The target is a secretion system C-terminal sorting domain-containing protein from Rufibacter radiotolerans: MKSEVKSLKTESIKSEERAVAYPVPFYDKATIEFTVEQSGKYVINLYDMNGELVREVKSGTAKAGEKNIVELDGKDLADGMYVARILSSTGKKSIKLLKRR

The starting binder is an antibody Fv, with heavy (HC) and light (LC) variable domains: VH: DVQLQESGPSLVKPSQTLSLTCSVTGDSIRRLDWSWIRKFPGNRLEYMGYVSYNGETYYNPSLKSRISITRDTSKNQYYLDLNSVTTEDTATYYCANRGLYYWGQGTLVTVSA VL: DIVLTQSPATLSVTPGNSVSLSCRASQSLSIFLHWYQQKSHESPRLLIKYANESASGIPSRFRGRGRGTRFRLSINSVETEDFGMYFCQQAYDNLYTFGGGTKLEIK

Predicted structure:
Amino acid sequence: MKSEVKSLKTESIKSEERAVAYPVPFYDKATIEFTVEQSGKYVINLYDMNGELVREVKSGTAKAGEKNIVELDGKDLADGMYVARILSSTGKKSIKLLKRR
Amino acid sequence: DVQLQESGPSLVKPSQTLSLTCSVTGDSIRRLDWSWIRKFPGNRLEYMGYVSYNGETYYNPSLKSRISITRDTSKNQYYLDLNSVTTEDTATYYCANRGLYYWGQGTLVTVSA
Amino acid sequence: DIVLTQSPATLSVTPGNSVSLSCRASQSLSIFLHWYQQKSHESPRLLIKYANESASGIPSRFRGRGRGTRFRLSINSVETEDFGMYFCQQAYDNLYTFGGGTKLEIK
Repeated sequence: MKSEVKSLKTESIKSEERAVAYPVPFYDKATIEFTVEQSGKYVINLYDMNGELVREVKSGTAKAGEKNIVELDGKDLADGMYVARILSSTGKKSIKLLKRR
Repeated sequence: DVQLQESGPSLVKPSQTLSLTCSVTGDSIRRLDWSWIRKFPGNRLEYMGYVSYNGETYYNPSLKSRISITRDTSKNQYYLDLNSVTTEDTATYYCANRGLYYWGQGTLVTVSA
Repeated sequence: DIVLTQSPATLSVTPGNSVSLSCRASQSLSIFLHWYQQKSHESPRLLIKYANESASGIPSRFRGRGRGTRFRLSINSVETEDFGMYFCQQAYDNLYTFGGGTKLEIK
């Protein structure tokens, strides 16, 4: 019986989880771009420097390898540093964001 | 510190509208999405729906024809209206953020003739 | 609707002993399951988010594990303040649903 590891690595390795946010700093809006290694549910939450939840940015489904673009509306956010967490079935990524006026 | 407090009547007659207010202190309601949850006698919890930080709503399909969730950002409050209530709507009602991390204390509403 | 089945319905334990609570989902949730504690006359308290992450301020004796359709909450060395109701909740879709709860009571 051939190992399923070879087949899975070949198909799933073609997609990498990547995440970036811009602009830095942002004023009214920021864009979060990301990919996932496996198709499935994702959640993006925003936290302040104290680790408190500030925004439930978006949830949805993503296909492996496709670029996802999510807009963060920052008009009501105080100036400062934030961390966006992107959770999926295969990974957790953190991105720093800086809000300025 | 975000704090939530429900207010409204404790007794509502059948066929009337149940109306509740959630007052939020410690942060602006413009930052999060805000939910209503209810707990029936017998410990069954039901998610009722939310209003998003930008005013969009989502409602439990079983309640869709009867429910409205609105907000007033100037008062830092959001509201539940549930129309045409019956005794089966007797429950403890909670306000919470969408992630269900921050909860109010809950308010018991009895629907009785 | 996604159905969550919690077992047992009631769990009696002597303080100091450890317990494990079960939550089974009618479909895969990946990691999108949370655990709550609710004591008498209190609102629910988030214990574990995303299957295994402790919420802020939660004692380390509470641990979550699982993925997909089977999830467990462990409480090591149960303390007297731990008695009450425990609920699992799925956040896999917009229509959140809850398990029926497990009552943890003193033996």

The site spans strands bearing K41, V43, N45, Y47, V54 to E56, R85, L87, S88, G91 and K92, and loops bearing E52, L53, D76, S89 and T90. Binder residues are marked HC or LC and numbered sequentially along each chain; unmarked residues belong to the target. Every structure, and every gain, loss or tie in binding, is computed rather than measured. The starting binder is the current lead until a variant surpasses it.

True or false: D to S at HC position 33, with G to Q at HC 99, would favor binding?

Prediction: True, and this variant becomes the current lead. HC D33 sits near the like-charged E56, whereas serine hydrogen-bonds to E56 through its backbone. HC Q99 keeps glycine's backbone bond to E56, rests against that residue and adds a hydrogen bond to N45. Relieved repulsion and a longer polar side chain may both help.

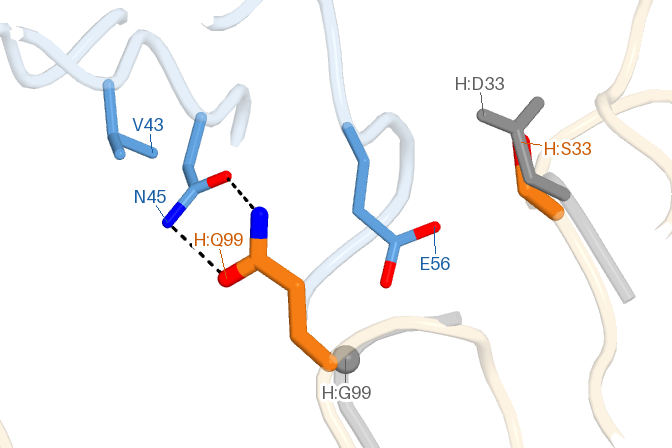
G to Q at HC 99 and D to S at HC 33, with old side chains gray, new ones orange, and target V43, N45 and E56 blue. The close-ups each come from a single predicted structure, whose polar contacts are dashed; the discussion ignores those that don't recur across predictions.

Would you expect L to K at HC 32, with S to W at LC 30, A to S at LC 91 and Y to K at LC 92, to loosen the binder's hold?

Prediction: Yes, it loosens. HC L32 lies across L53, V54 and R55, while lysine nestles only against V54 and bonds to the L53 backbone. LC K92 loses tyrosine's packing against K41, and HC Q99 loses its hydrogen bonds. LC W30 reaches S88 and LC S91 makes a backbone bond to K41, apparently too little to compensate.

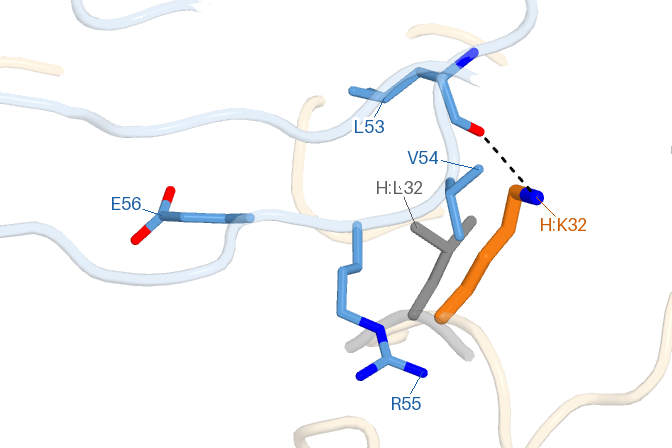
L to K at HC 32, beside target L53, V54, R55 and E56.

Judge the variant with Y to H at HC 53, Q to L at HC 99, Y to H at HC 101 and Y to E at LC 92: does binding drop?

Prediction: No, it holds about steady, and the current lead stays. HC H53 leaves R55, HC L99 trades hydrogen bonds for nonpolar contact with L53, and HC H101 loses the bond to Y47. LC E92 keeps its backbone bond to K41. A new salt bridge from HC R98 to E56 may offset some losses, which include the bridge from HC R30 to D76.

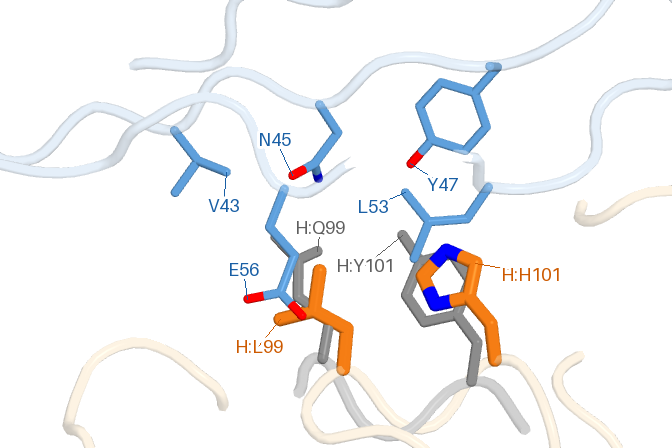
Q to L at HC 99 and Y to H at HC 101, near target N45, Y47, L53 and E56.

How would you characterise the impact of L to F at HC 32 and F to I at LC 32 on the bound state?

Prediction: It is greatly destabilised, with no reliable placement of the binder. In the current lead, HC L32 covers L53 to R55 and LC F32 covers K41 to V43. Both replacements remain hydrophobic, so shape may matter at one or both positions.

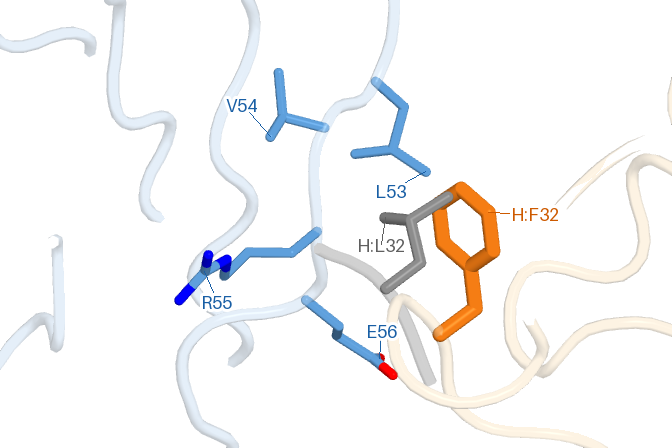
L to F at HC 32, beside target L53, V54, R55 and E56.

In what direction, if any, would L to K at HC 32 and Q to G at HC 99 move binding?

Prediction: Sharply downward, leaving the binding arrangement uncertain. Lysine brings charge where leucine sits against L53 and V54, and glycine has no side chain to reach N45. The earlier variant with HC K32 kept its glutamine and fell less, although its other substitutions blur the comparison.

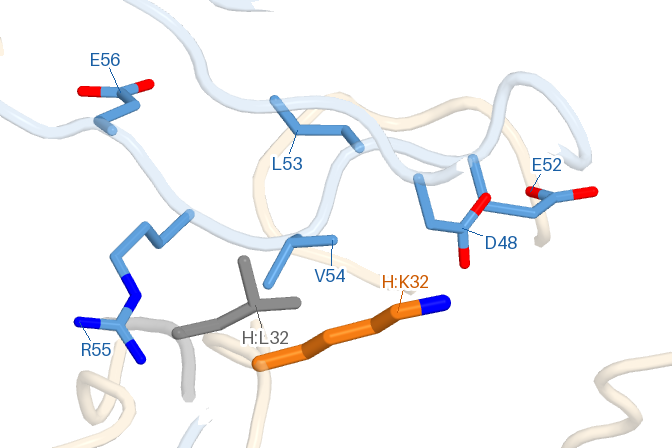
L to K at HC 32, among target D48 and E52 to E56.

True or false: relative to the current lead, R to N at HC 31 and L to G at HC 32 would favor binding?

Prediction: False; they strongly disfavor it, and no dependable complex emerges. HC R31 normally bonds through its backbone to R55 and through its side chain to the D76 backbone. Asparagine may be too short for the latter, while glycine removes the neighboring leucine's nonpolar surface.

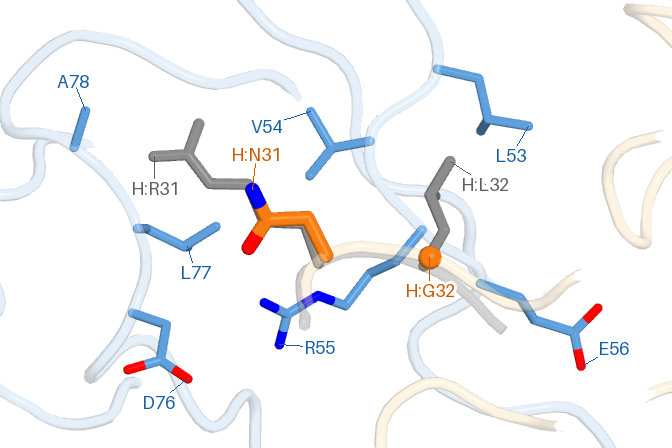
R to N at HC 31 and L to G at HC 32, near target L53 to E56 and D76.

Would you expect Y to M at HC 53 and Y to H at LC 50 to weaken the binder's grip?

Prediction: Yes, it weakens. HC M53 leans on E56 where tyrosine leans on R55. LC H50 stays against L87 and gains a backbone bond to K92, but loses the bond to N45. HC R31 also gives up its backbone bond to R55, so the cost may be spread across the interface.

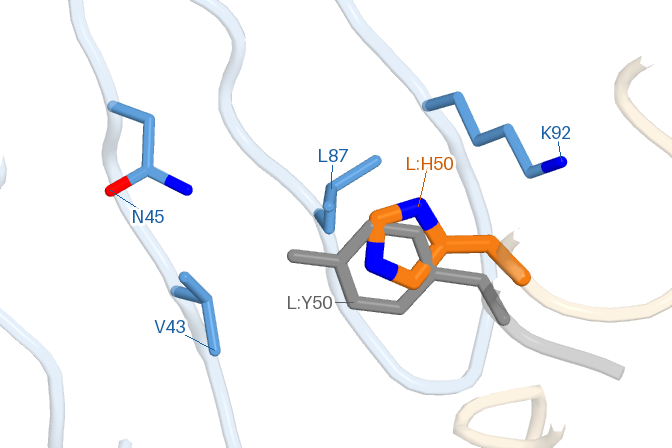
Y to H at LC 50, near target V43, N45, L87 and K92.

Judge the variant with Y to I at HC 101, Y to F at HC 102, E to K at LC 53 and Y to R at LC 92: does binding fall?

Prediction: Yes, steeply, and the binder cannot be placed with confidence. The HC substitutions remove hydroxyls from residues that bond to Y47, E52 and the L53 backbone. LC K53 reverses a charge that pairs with R85 and K92, and LC R92 puts positive charge near K41. Any of these could contribute.

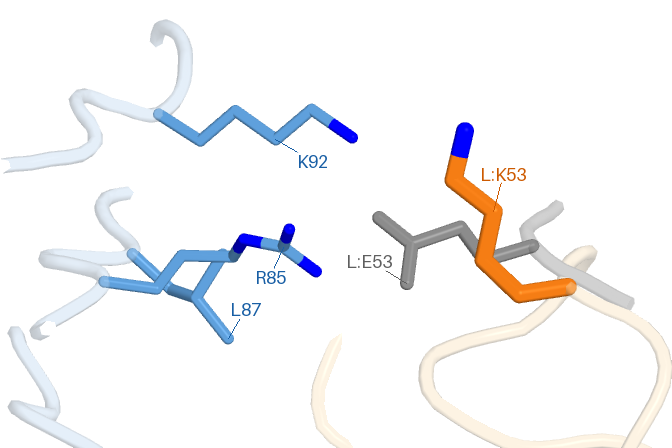
E to K at LC 53, near target R85, L87 and K92.

How would L to G at HC 32 and Q to G at HC 99 affect the bound state?

Prediction: It is heavily destabilised, and its geometry is unresolved. Both side chains vanish, one from L53 to R55 and the other from N45 and E56. The starting binder docks with HC G99, which casts suspicion on losing the leucine, though extra backbone flexibility may also matter.

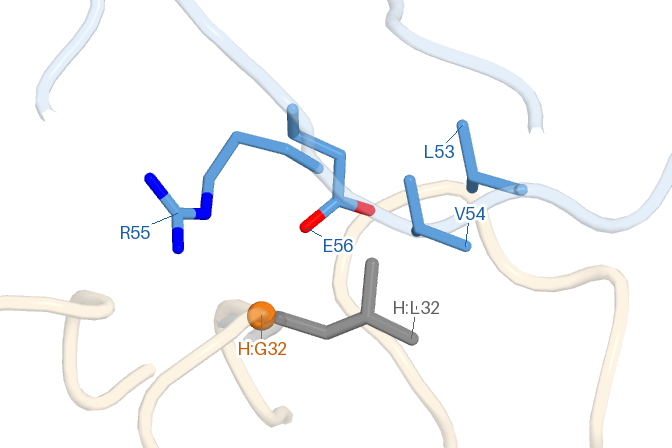
L to G at HC 32, laid onto the earlier design's pose beside target L53 to E56.

Which way, if any, would Y to F at HC 53 and Q to N at HC 99 shift binding?

Prediction: Downward. HC F53 preserves the contact with R55. HC N99 keeps the backbone bond to E56 and touches L53 but, one methylene shorter, no longer bonds to N45. HC N97 also loses its bond to E56. These lost bonds are a plausible cause.

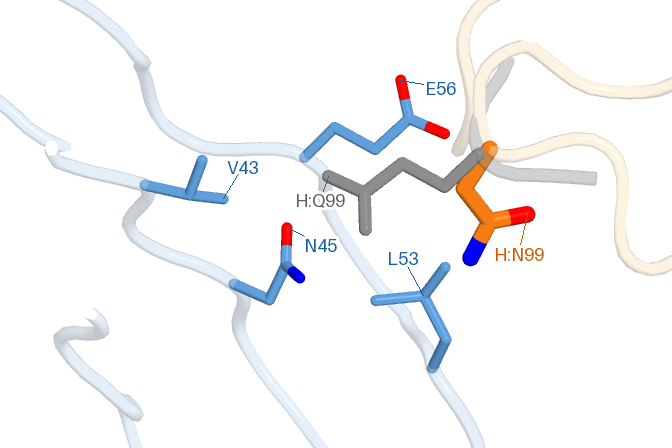
Q to N at HC 99, near target V43, N45, L53 and E56.

True or false: Y to F at HC 53, with S to G at LC 30, Y to E at LC 92 and N to D at LC 94, would favor binding?

Prediction: True, and all four substitutions enter the current lead. HC F53 now rests on E56 instead of R55, and HC R31 trades hydrogen bonds for a salt bridge with D76. LC G30 only grazes S89, LC E92 retains the backbone bond to K41, and LC 94 makes no lasting contact before or after. Added negative charge may suit the basic K41, but no substitution can be credited alone.

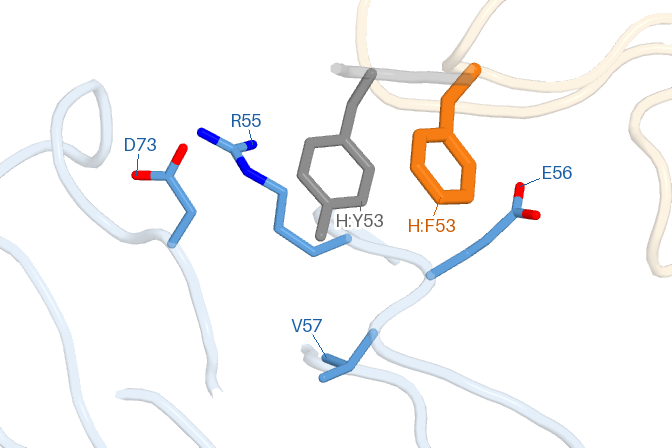
Y to F at HC 53, near target R55, E56, V57 and D73.

Would you expect F to D at LC 32 and E to H at LC 92 to loosen the hold?

Prediction: Yes, greatly. LC F32 spreads over K41, V43, L87 and S88, whereas aspartate keeps no stable contact. The backbone bonds from LC 91 and LC 92 to K41 disappear too. A small charged group is probably a poor replacement for a ring on this partly hydrophobic patch.

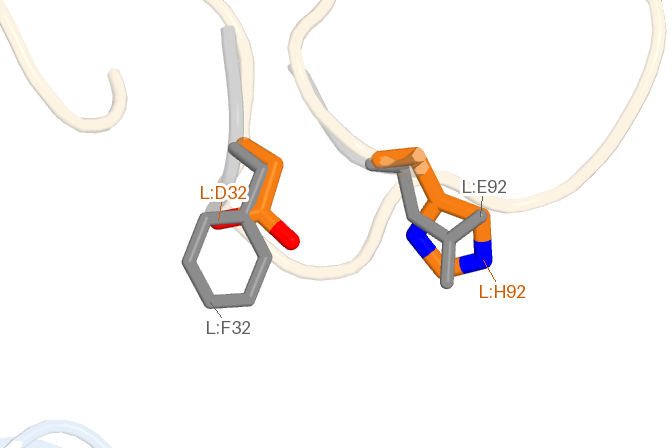
F to D at LC 32 and E to H at LC 92, with the old binder laid onto the new pose and no target residues drawn.

Judge the variant with R to G at HC 30 and N to T at HC 97: does binding drop?

Prediction: Yes, markedly. Glycine removes the HC R30 salt bridge to D76, and neighboring HC R31 loses its own bridge as well. HC T97 gives up only a faint contact with L53. Leaving D76 without either arginine partner seems the likelier explanation.

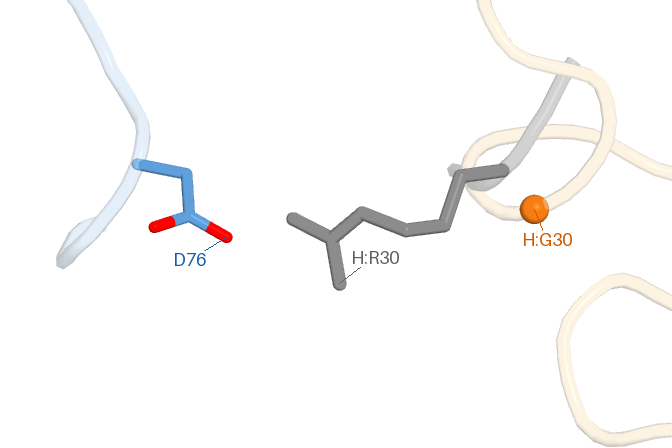
R to G at HC 30, near target D76.

How would you characterise the effect of F to M at LC 32 and E to Y at LC 53 on the complex?

Prediction: It is severely destabilised, with no trustworthy docking arrangement. Flexible methionine replaces the flat ring over V43 and L87, and uncharged tyrosine cannot form glutamate's salt bridges with R85 and K92. Either loss could be responsible.

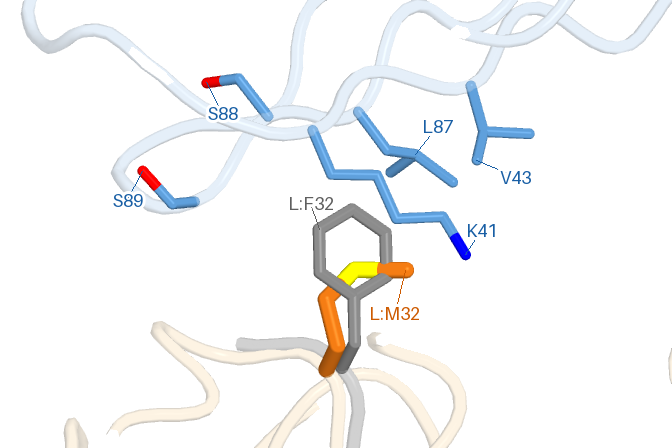
F to M at LC 32, laid onto the earlier design's pose near target K41, V43 and L87 to S89.

In what direction, if any, would Y to D at LC 50 and N to D at LC 52 move binding?

Prediction: Upward, and both pass into the current lead. LC D50 surrenders tyrosine's contact with L87 but keeps the backbone bond to K92. At LC 52, a hydrogen bond to K92 becomes a salt bridge. Charge complementarity plausibly outweighs the lost packing and a lost bond from HC Y101 to Y47.

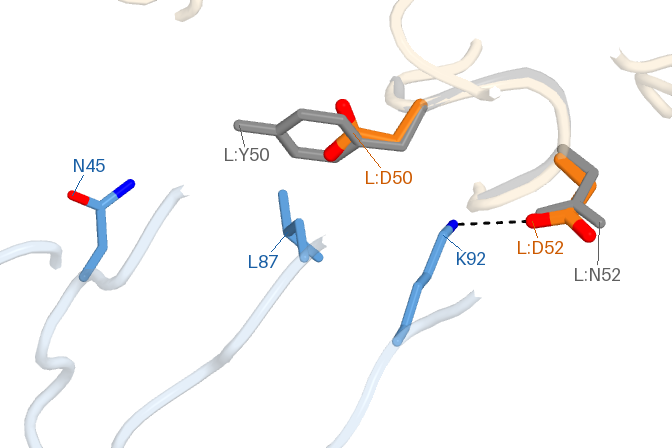
Y to D at LC 50 and N to D at LC 52, near target N45, L87 and K92.

True or false: S to N at HC 33 and D to E at LC 93 would favor binding?

Prediction: False; they disfavor it considerably. HC S33 bonds to E56 through both backbone and side chain, while the larger asparagine keeps only the side-chain bond. HC L32 and HC F53 leave E56, and LC E93 loses a marginal contact with K41. Crowding is possible, but new bonds form elsewhere, and the contacts do not fully explain so large a fall.

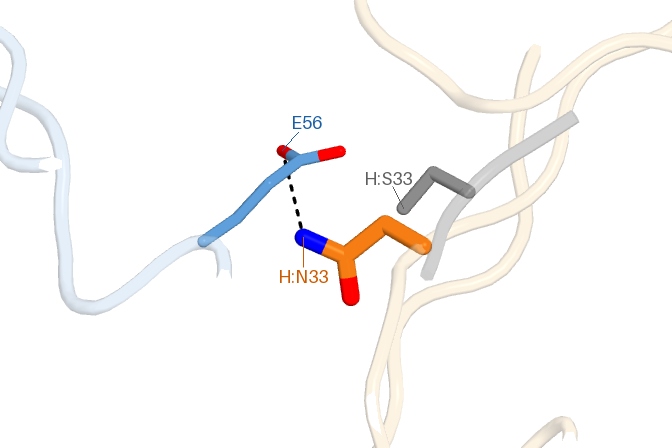
S to N at HC 33, beside target E56.

The best design, predicted to bind far better than the start, carries HC S33, F53 and Q99 with LC G30, D50, D52, E92 and D94: VH: DVQLQESGPSLVKPSQTLSLTCSVTGDSIRRLSWSWIRKFPGNRLEYMGYVSFNGETYYNPSLKSRISITRDTSKNQYYLDLNSVTTEDTATYYCANRQLYYWGQGTLVTVSA VL: DIVLTQSPATLSVTPGNSVSLSCRASQSLGIFLHWYQQKSHESPRLLIKDADESASGIPSRFRGRGRGTRFRLSINSVETEDFGMYFCQQAEDDLYTFGGGTKLEIK

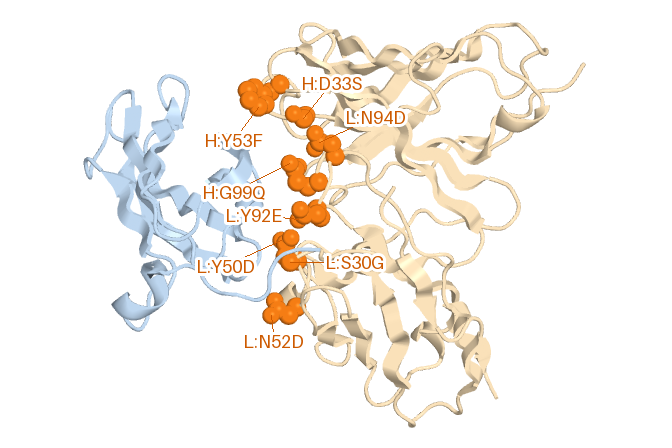
The whole final complex, with the target pale blue, the binder pale orange and side chains changed from the start as orange spheres.

The predictions favor two nonpolar anchors: leucine at HC 32 over the stretch from L53 to E56, and phenylalanine at LC 32 over K41, V43, L87 and S88. Every variant replacing either fares worse, though always alongside other substitutions. Around E56, they favor a small neutral serine at HC 33, glutamine at HC 99 and a salt bridge from HC R98. D76 appears to want an arginine partner at HC 30 or 31, while R85 and K92 suit an acidic cluster at LC 50, 52 and 53. K41 is held by backbone bonds from LC 91 and 92. The predictions argue against reshaping or charging the anchors, putting an acidic or bulkier residue at HC 33, leaving D76 unpaired, and removing or reversing the charge at LC 53.